Variants of a minibinder against a DUF6285 domain-containing protein from Ruegeria

The target is a DUF6285 domain-containing protein from Ruegeria; the sequence used may be one domain of it. The binder is an 80-residue minibinder. Structures and binding outcomes alike are computed with a structure prediction model, not measured in the lab.

Target sequence: MLDSCHGQNLLEIARESLQANIGAGNSKLINLMVINAVGIVERELASREQLTHCSENIAKASGNLSNSELCSSIRAGQFDGDRHLYEALHESTMLNARIFKPPSTK
Starting binder sequence: MEKEKFQFFPLGNNIILVMRIDGEYYYGAINAKINTPEEIKKALKEALEIAEKYKKKGKITDADISEIIEKFFEFVAKFQ

This is the structural model for those sequences.
Amino acid sequence: MLDSCHGQNLLEIARESLQANIGAGNSKLINLMVINAVGIVERELASREQLTHCSENIAKASGNLSNSELCSSIRAGQFDGDRHLYEALHESTMLNARIFKPPSTK
Amino acid sequence: MEKEKFQFFPLGNNIILVMRIDGEYYYGAINAKINTPEEIKKALKEALEIAEKYKKKGKITDADISEIIEKFFEFVAKFQ
Repeated sequence: MLDSCHGQNLLEIARESLQANIGAGNSKLINLMVINAVGIVERELASREQLTHCSENIAKASGNLSNSELCSSIRAGQFDGDRHLYEALHESTMLNARIFKPPSTK
Repeated sequence: MEKEKFQFFPLGNNIILVMRIDGEYYYGAINAKINTPEEIKKALKEALEIAEKYKKKGKITDADISEIIEKFFEFVAKFQ
């Protein structure tokens, strides 16, 4: 079974190769889109333990409800006054934003 | 300003409205996507039903409902 570190190295090499071959016109736009997608995958792989932790925190805060069950319970008022559900949702959203948000560029 | 009074969070095919009022957290669930004008109208209707519920409980005011509408359209603009 391949190590996840090997997959990250492969993606990094692919990204660097595309950056080195950036051309003009539509090719440049396509290459930039691919570089962004590779970057998202790299950050997702690097963050998998944190993503698992966030998922576990939502499950713990919700009492192991599915998304559908959680929404039904929310409509019933079962989580009113529950700060822990907000904290779990917020933490998960912040982590995912870092994974999908490109680095600041000049 | 990371702790806004009203926030919308995507959760799968649903949207969660969180209302932070006097240090307490209140929740509403919206069963809608926001990909078409019809879906946005449904989502807004559900958001307003949640807001009216908590207004009836004395938790939010008419000014708060106006803010919820503003935050809803900010969320729609971010996720279209």

The site is mostly helical. Target residues Leu70, Cys71, Ile74, Leu85 and Leu89 offer a greasy surface, continued by the rings of Tyr86, His90 and Phe100. Beside it runs a loop, Phe79 to Asp82, with two acidic residues, while Arg75 and Arg83 add positive charge. In the starting model, the binder lays three strands across this surface: Phe9 and Leu11 from strand 1, Asn14, Ile16 and Val18 from strand 2, and Tyr25 to Tyr27 and Ala29 from strand 3. Helix 1 adds Lys53 and Tyr54 at the edge. This design is the first baseline.

1. The first variant is Y27A, in strand 3. Tyr27 of the binder packs against target Ile74, Phe79, Asp82, Leu85 and Tyr86; its side chain hydrogen-bonds the backbone of Asp82 and Tyr86, and its own backbone bonds Asp80. With Y27A tried, binding to the target drops sharply, per model, and the baseline stands. The model gives Ala27 no reliable placement, so its contacts cannot be read. Loss of the large aromatic side chain is the likely cause.

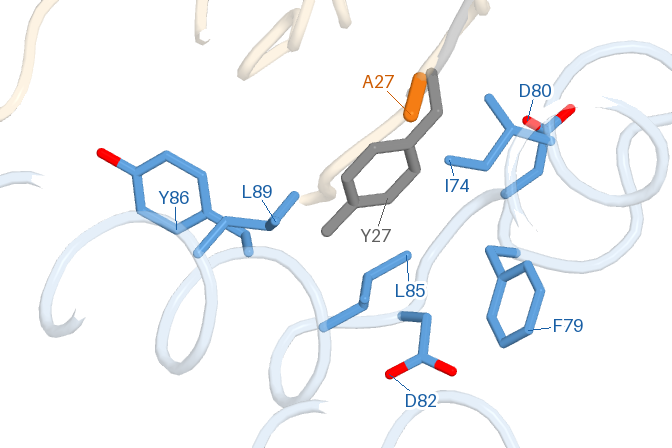
Close-up of Y27A, with the old side chain in gray, the new one in orange and target residues, including Ile74, Phe79, Leu85 and Tyr86, in blue. In every panel, a dashed line is a polar contact in that particular model; only those that persist from model to model count as bonds in the text.

2. The next variant, K53W, changes helix 1, where the side chain of Lys53 hydrogen-bonds the backbone of target Arg75. What happens to predicted binding with K53W is that it stays about put, and the baseline is kept. Trp53 finds no lasting contact, and two hydrogen bonds to Asp80, from Tyr27 and Tyr54, disappear. Binder Gln7 now packs on Tyr86, and Pro10 and Phe79 on Thr93, which may offset the losses.

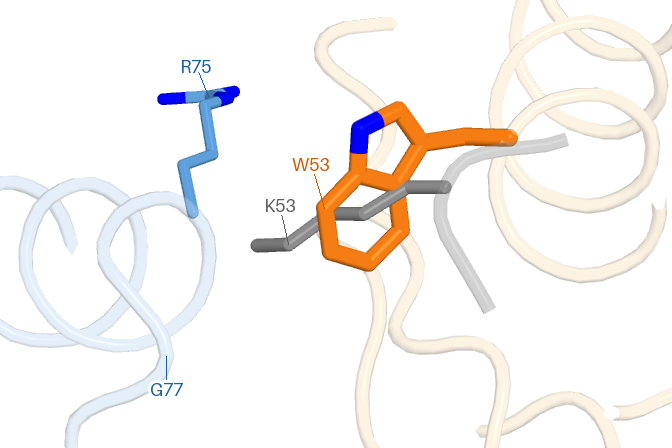
Close-up of K53W beside target residues Arg75 and Gly77.

3. Three swaps come together here: F9V in strand 1, G12H in the following loop and I16F in strand 2. Phe9 packs on target Tyr86, His90 and Thr93, Gly12 only grazes Asn67, and Ile16 packs on Ile74. The predicted effect of the trio on binding is negative, so the baseline does not change. None of the new residues is placed reliably. Altered side-chain size at the greasy surface may be to blame, but the swaps cannot be separated.

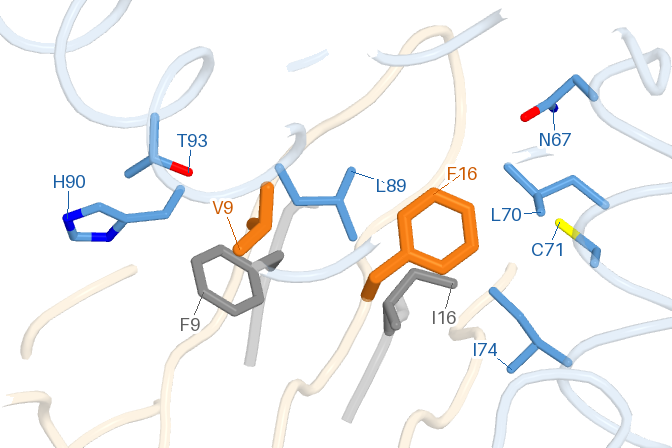
Close-up of I16F and F9V, with target residues including Ile74, Leu89, His90 and Thr93.

4. This variant pairs A29E in strand 3 with Y54R in helix 1. Ala29 packs on target Cys71, Ile74 and Arg75; Tyr54 packs on and hydrogen-bonds Asp80. The binder with both swaps should bind the target about as avidly as the baseline, which is retained. Glu29 forms a salt bridge with Arg75, and Arg54 forms one with Asp80. Opposite charges suit both places, yet the model shows no net gain; Ile74 loses its contact with residue 29, and Tyr27 its backbone bond to Asp80.

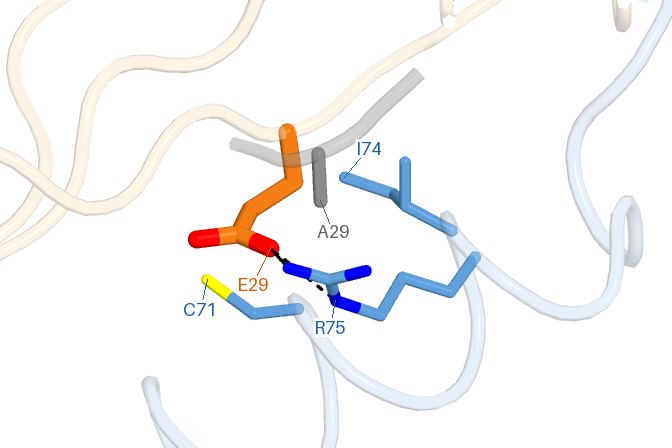
Close-up of A29E with target residues Cys71, Ile74 and Arg75.

5. Y26N alters strand 3, where Tyr26 packs on target Asp80. Swapping in Y26N is predicted to leave the minibinder a stronger binder of the target, and this variant becomes the baseline. Asn26 makes only slight contact with Asp80, and Tyr54 loses its packing and hydrogen bond there. Elsewhere, Lys3 and Gln7 of the binder now pack on Tyr86, and Pro10 on Thr93. The benefit thus seems to lie away from the swap itself, for reasons the contacts leave unclear.

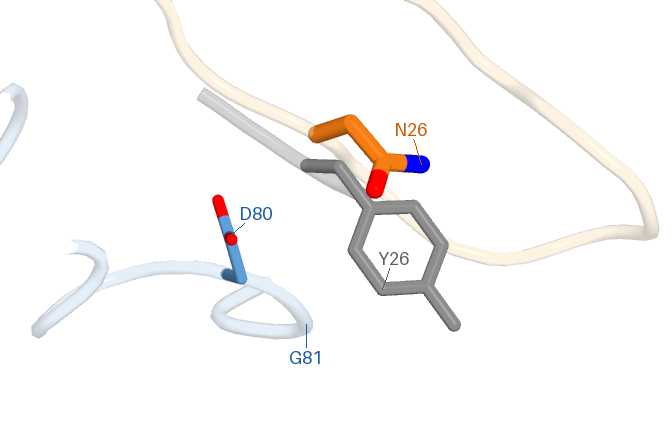
Close-up of Y26N with target residues Asp80 and Gly81.

6. F79L sits near the end of the binder's helix 2. The binder's Phe79 packs on target Thr93, Asn96, Ala97 and Phe100. With F79L tried, binding to the target drops, per model, and the baseline is unchanged. Leu79 keeps no steady contact, and Gln7, Pro10 and Ala77 of the binder each lose one as well. Leucine is greasy too, so the missing aromatic ring is the likelier explanation.

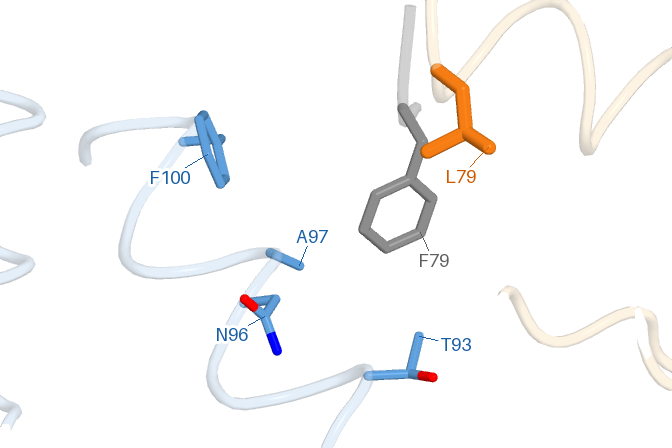
Close-up of F79L with target residues Thr93, Asn96, Ala97 and Phe100.

7. F9R and Y27L are introduced together. Phe9 now also reaches target Leu89, besides Tyr86, His90 and Thr93, while Tyr27 keeps its packing on Ile74, Phe79, Leu85 and Tyr86 and its hydrogen bonds. What happens to predicted binding with this pair is that it goes down steeply; the baseline remains. Neither new side chain has a dependable position. A charge at a greasy spot and the loss of an aromatic ring could each contribute.

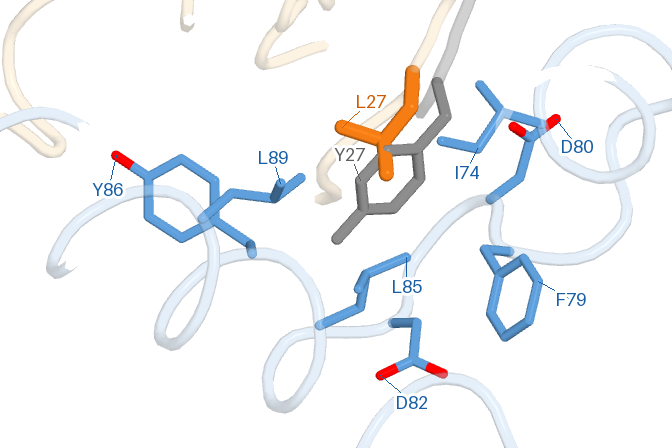
Close-up of Y27L, with target residues including Ile74, Phe79, Leu85 and Tyr86.

8. Y54W returns to helix 1, where Tyr54 now only brushes target Asp80. The predicted effect of Y54W on binding is positive, and the variant is adopted as the baseline. Trp54 itself has no steady target contact. Arg20 of the binder gains packing on Tyr86, and Tyr25 on Gly81, but why a swap in helix 1 should bring this about is not evident.

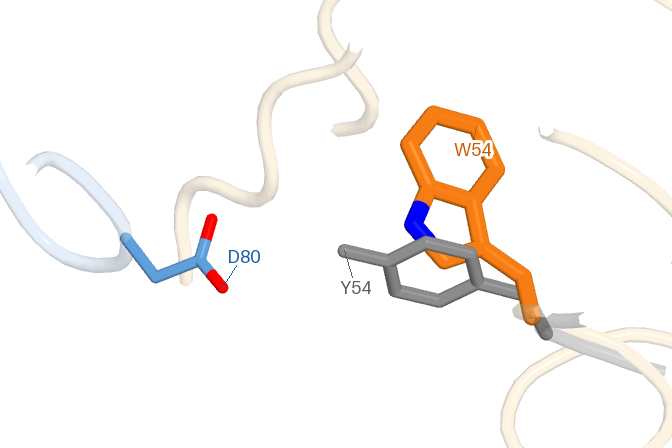
Close-up of Y54W near target residue Asp80.

9. F9Y tests strand 1 with a single added hydroxyl. Phe9 packs on target Tyr86, Leu89, His90 and Thr93. The binder with F9Y should bind the target less avidly than the baseline, which is kept. Tyr9 retains all four packing contacts and adds a hydrogen bond to His90, so the contacts do not account for the loss. A polar group placed in greasy surroundings may cost more than the bond returns.

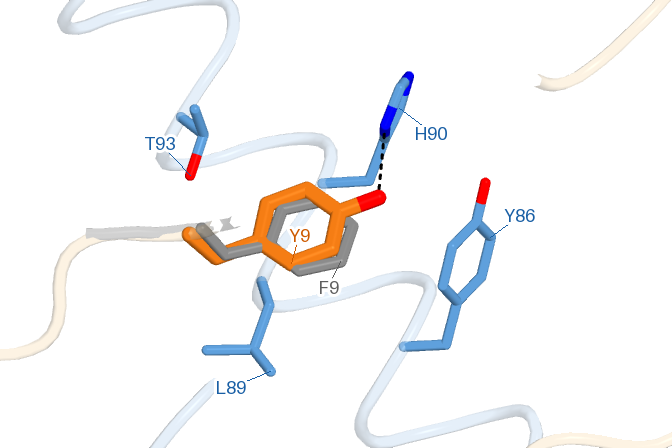
Close-up of F9Y with target residues Tyr86, Leu89, His90 and Thr93.

10. F8L in strand 1 is combined with A29K in strand 3. Phe8 hardly meets target Thr93; Ala29 packs on Cys71, Ile74 and Arg75 and has a backbone hydrogen bond to Arg75. Swapping in F8L and A29K is predicted to leave a much weaker binder of the target, so the baseline holds. Neither new residue is placed with confidence. Lysine's positive charge near Arg75 is a plausible problem, though F8L may share the blame.

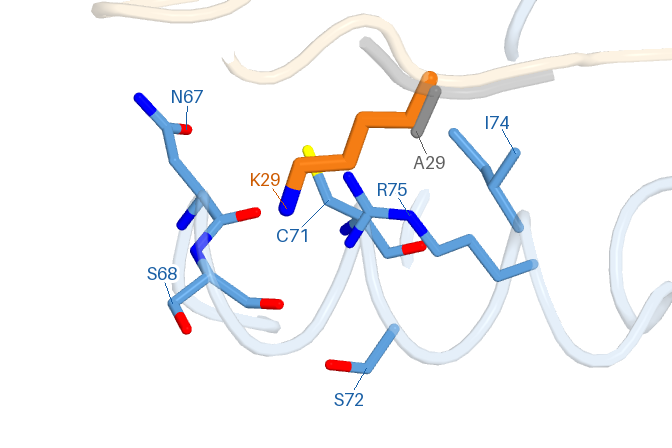
Close-up of A29K, laid onto the earlier design's pose, with target residues including Cys71, Ile74 and Arg75.

11. Two neighbors in strand 3 change: Y25P, and N26Y, which restores the starting residue. Tyr25 packs on target Gly81, Asp82, Arg83 and Tyr86 and shares a backbone-to-backbone hydrogen bond with Gly81; Asn26 only skims Asp80. With both tried, binding to the target rises, per model, and the pair joins the baseline. Pro25 keeps the Gly81 bond and most of the packing, and Tyr26 packs on Asp80 again. Lys3 gains a salt bridge with Glu87, a sensible pairing of charges, but the swaps' shares are unknown.

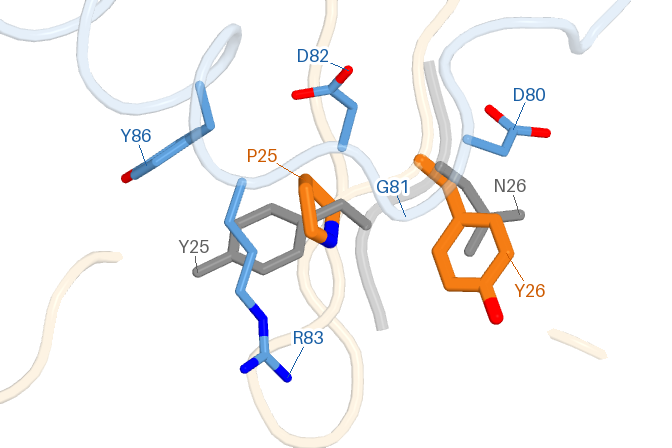
Close-up of Y25P and N26Y, with target residues Asp80, Gly81, Asp82, Arg83 and Tyr86.

12. Y27F removes only the hydroxyl of Tyr27, and N31E alters a nearby loop. Tyr27 packs broadly from target Ile74 to Leu89, and its side chain bonds the backbone of Asp82 and Tyr86; Asn31 just touches Arg75. What happens to predicted binding with this pair is that it stays roughly put, leaving the baseline as it was. Phe27 keeps the packing and the backbone bond to Asp80 but loses the two side-chain bonds. The ring appears to matter more than the hydroxyl, unless N31E masks a loss.

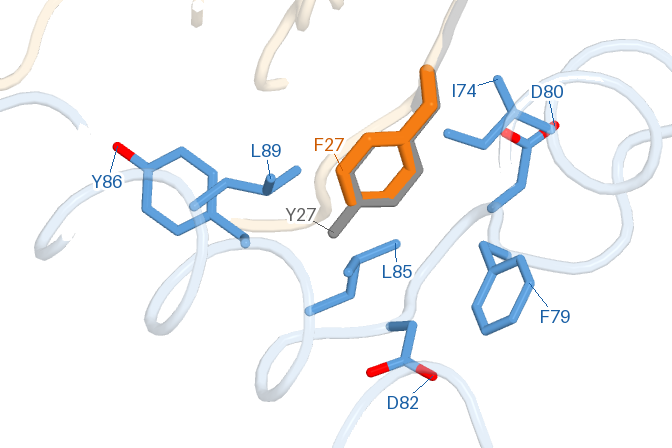
Close-up of Y27F, with target residues including Ile74, Phe79, Leu85, Tyr86 and Leu89.

13. I16K in strand 2 comes with G28A in strand 3. Ile16 packs on target Ile74 and Leu89, and Gly28 lies lightly against Ile74. The predicted effect of the two swaps on binding is strongly negative, and the baseline survives. The model settles on no trustworthy position for either. A charged lysine facing two greasy residues is a likely cause, though G28A is not ruled out.

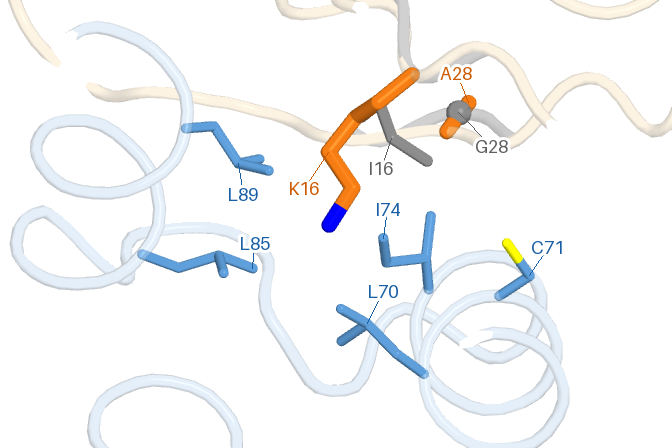
Close-up of I16K and G28A, laid onto the earlier design's pose, with target residues including Cys71, Ile74 and Leu89.

14. G12L revisits the loop after strand 1, where Gly12 has only a faint contact with target Asn67. The binder with G12L should bind the target about as avidly as the baseline, which is not replaced. Leu12 does pack on Asn67, but a greasy side chain against a polar one may add little.

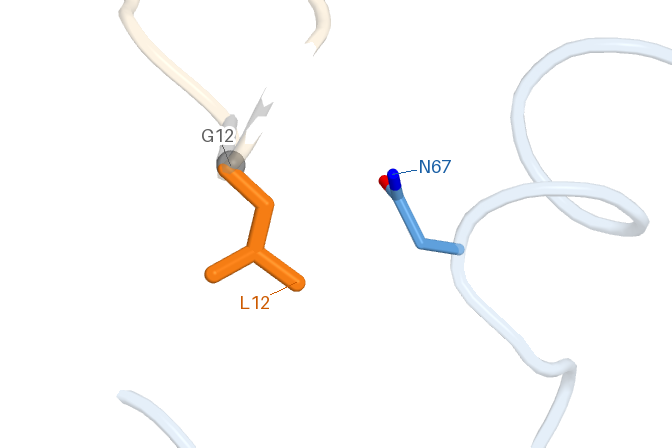
Close-up of G12L with target residue Asn67.

15. Three swaps arrive together: E2T in the loop before strand 1, P10L in strand 1 and R20I in strand 2. Glu2 has no steady contact, Pro10 packs on target Thr93, and Arg20 packs on Tyr86. Swapping them in is predicted to leave a stronger binder of the target, and all three enter the baseline. Thr2 hydrogen-bonds Tyr86, Leu10 packs on Asn96 with a backbone bond to Thr93, and Ile20 still packs on Tyr86. The binder's Met1 also reaches Arg83, Tyr86 and Glu87, while Lys3 loses its salt bridge. These added contacts fit the gain, but no single swap can be credited.

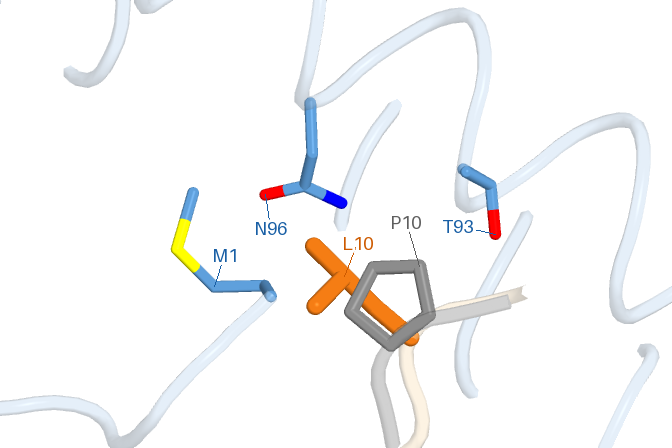
Close-up of P10L with target residues Met1, Thr93 and Asn96.

16. L10Q, I16L and Y27N are made at once. Leu10 packs on target Asn96, Ile16 on Ile74 and Leu89, and Tyr27 on Ile74, Phe79, Asp80, Leu85 and Tyr86. With all three tried, binding to the target falls heavily, per model, and the baseline stays. Gln10 keeps only its backbone bond to Thr93, and Leu16 matches the contacts of Ile16. Asn27 packs on Ile74 alone, so its lost aromatic packing is a strong suspect, though not an isolated one.

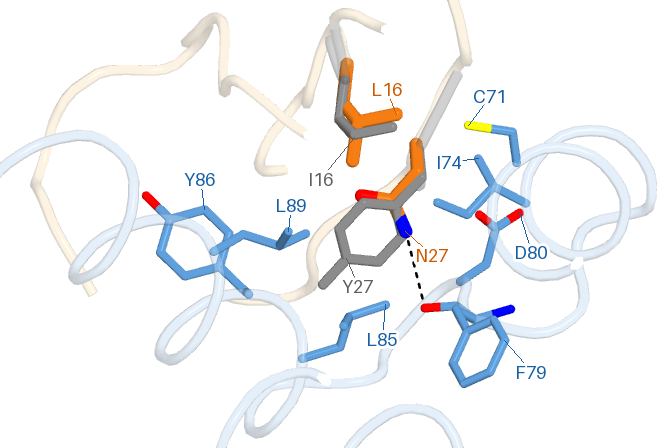
Close-up of Y27N and I16L, with target residues including Ile74, Phe79, Leu85, Tyr86 and Leu89.

The best design overall is therefore the baseline set by E2T, P10L and R20I, which also carries Y25P and Y54W. Its predicted binding is far better than that of the starting design, and its modelled interface is confident.

Final binder sequence: MTKEKFQFFLLGNNIILVMIIDGEPYYGAINAKINTPEEIKKALKEALEIAEKWKKKGKITDADISEIIEKFFEFVAKFQ

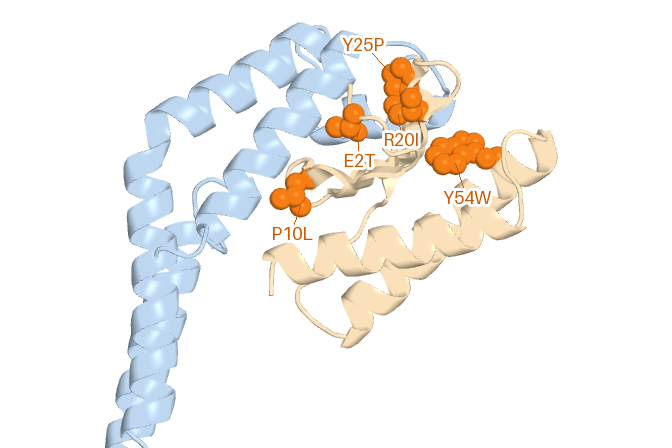
The whole final complex, with the target in pale blue, the binder in pale orange and the side chains that differ from the start as orange spheres.

The predictions favor a binder that covers this target's greasy helical surface with well-fitted, mostly uncharged side chains. Position 27 wants an aromatic ring: alanine alone costs heavily, leucine and asparagine fail in combinations, and phenylalanine is tolerated alongside N31E. Position 9 favors phenylalanine, since even tyrosine alone is worse, and position 79 favors phenylalanine over leucine against Thr93 to Phe100. Isoleucine at 16 is the safest choice seen, although its replacements were only tried alongside other swaps.

At position 29, beside target Arg75, small alanine serves well; glutamate is tolerated with Y54R, while lysine is best avoided, with the caveat that it came with F8L. Pro25 with Tyr26 is favored as a pair, as are Thr2, Leu10 and Ile20 as a trio around Tyr86, Thr93 and Asn96. Trp54 is favored without a clear contact to explain it. Positions 12 and 53 look permissive: new bulk there brings no predicted gain. Above all, the predictions advise against placing charge on the greasy center or trimming the aromatic side chains that fill it.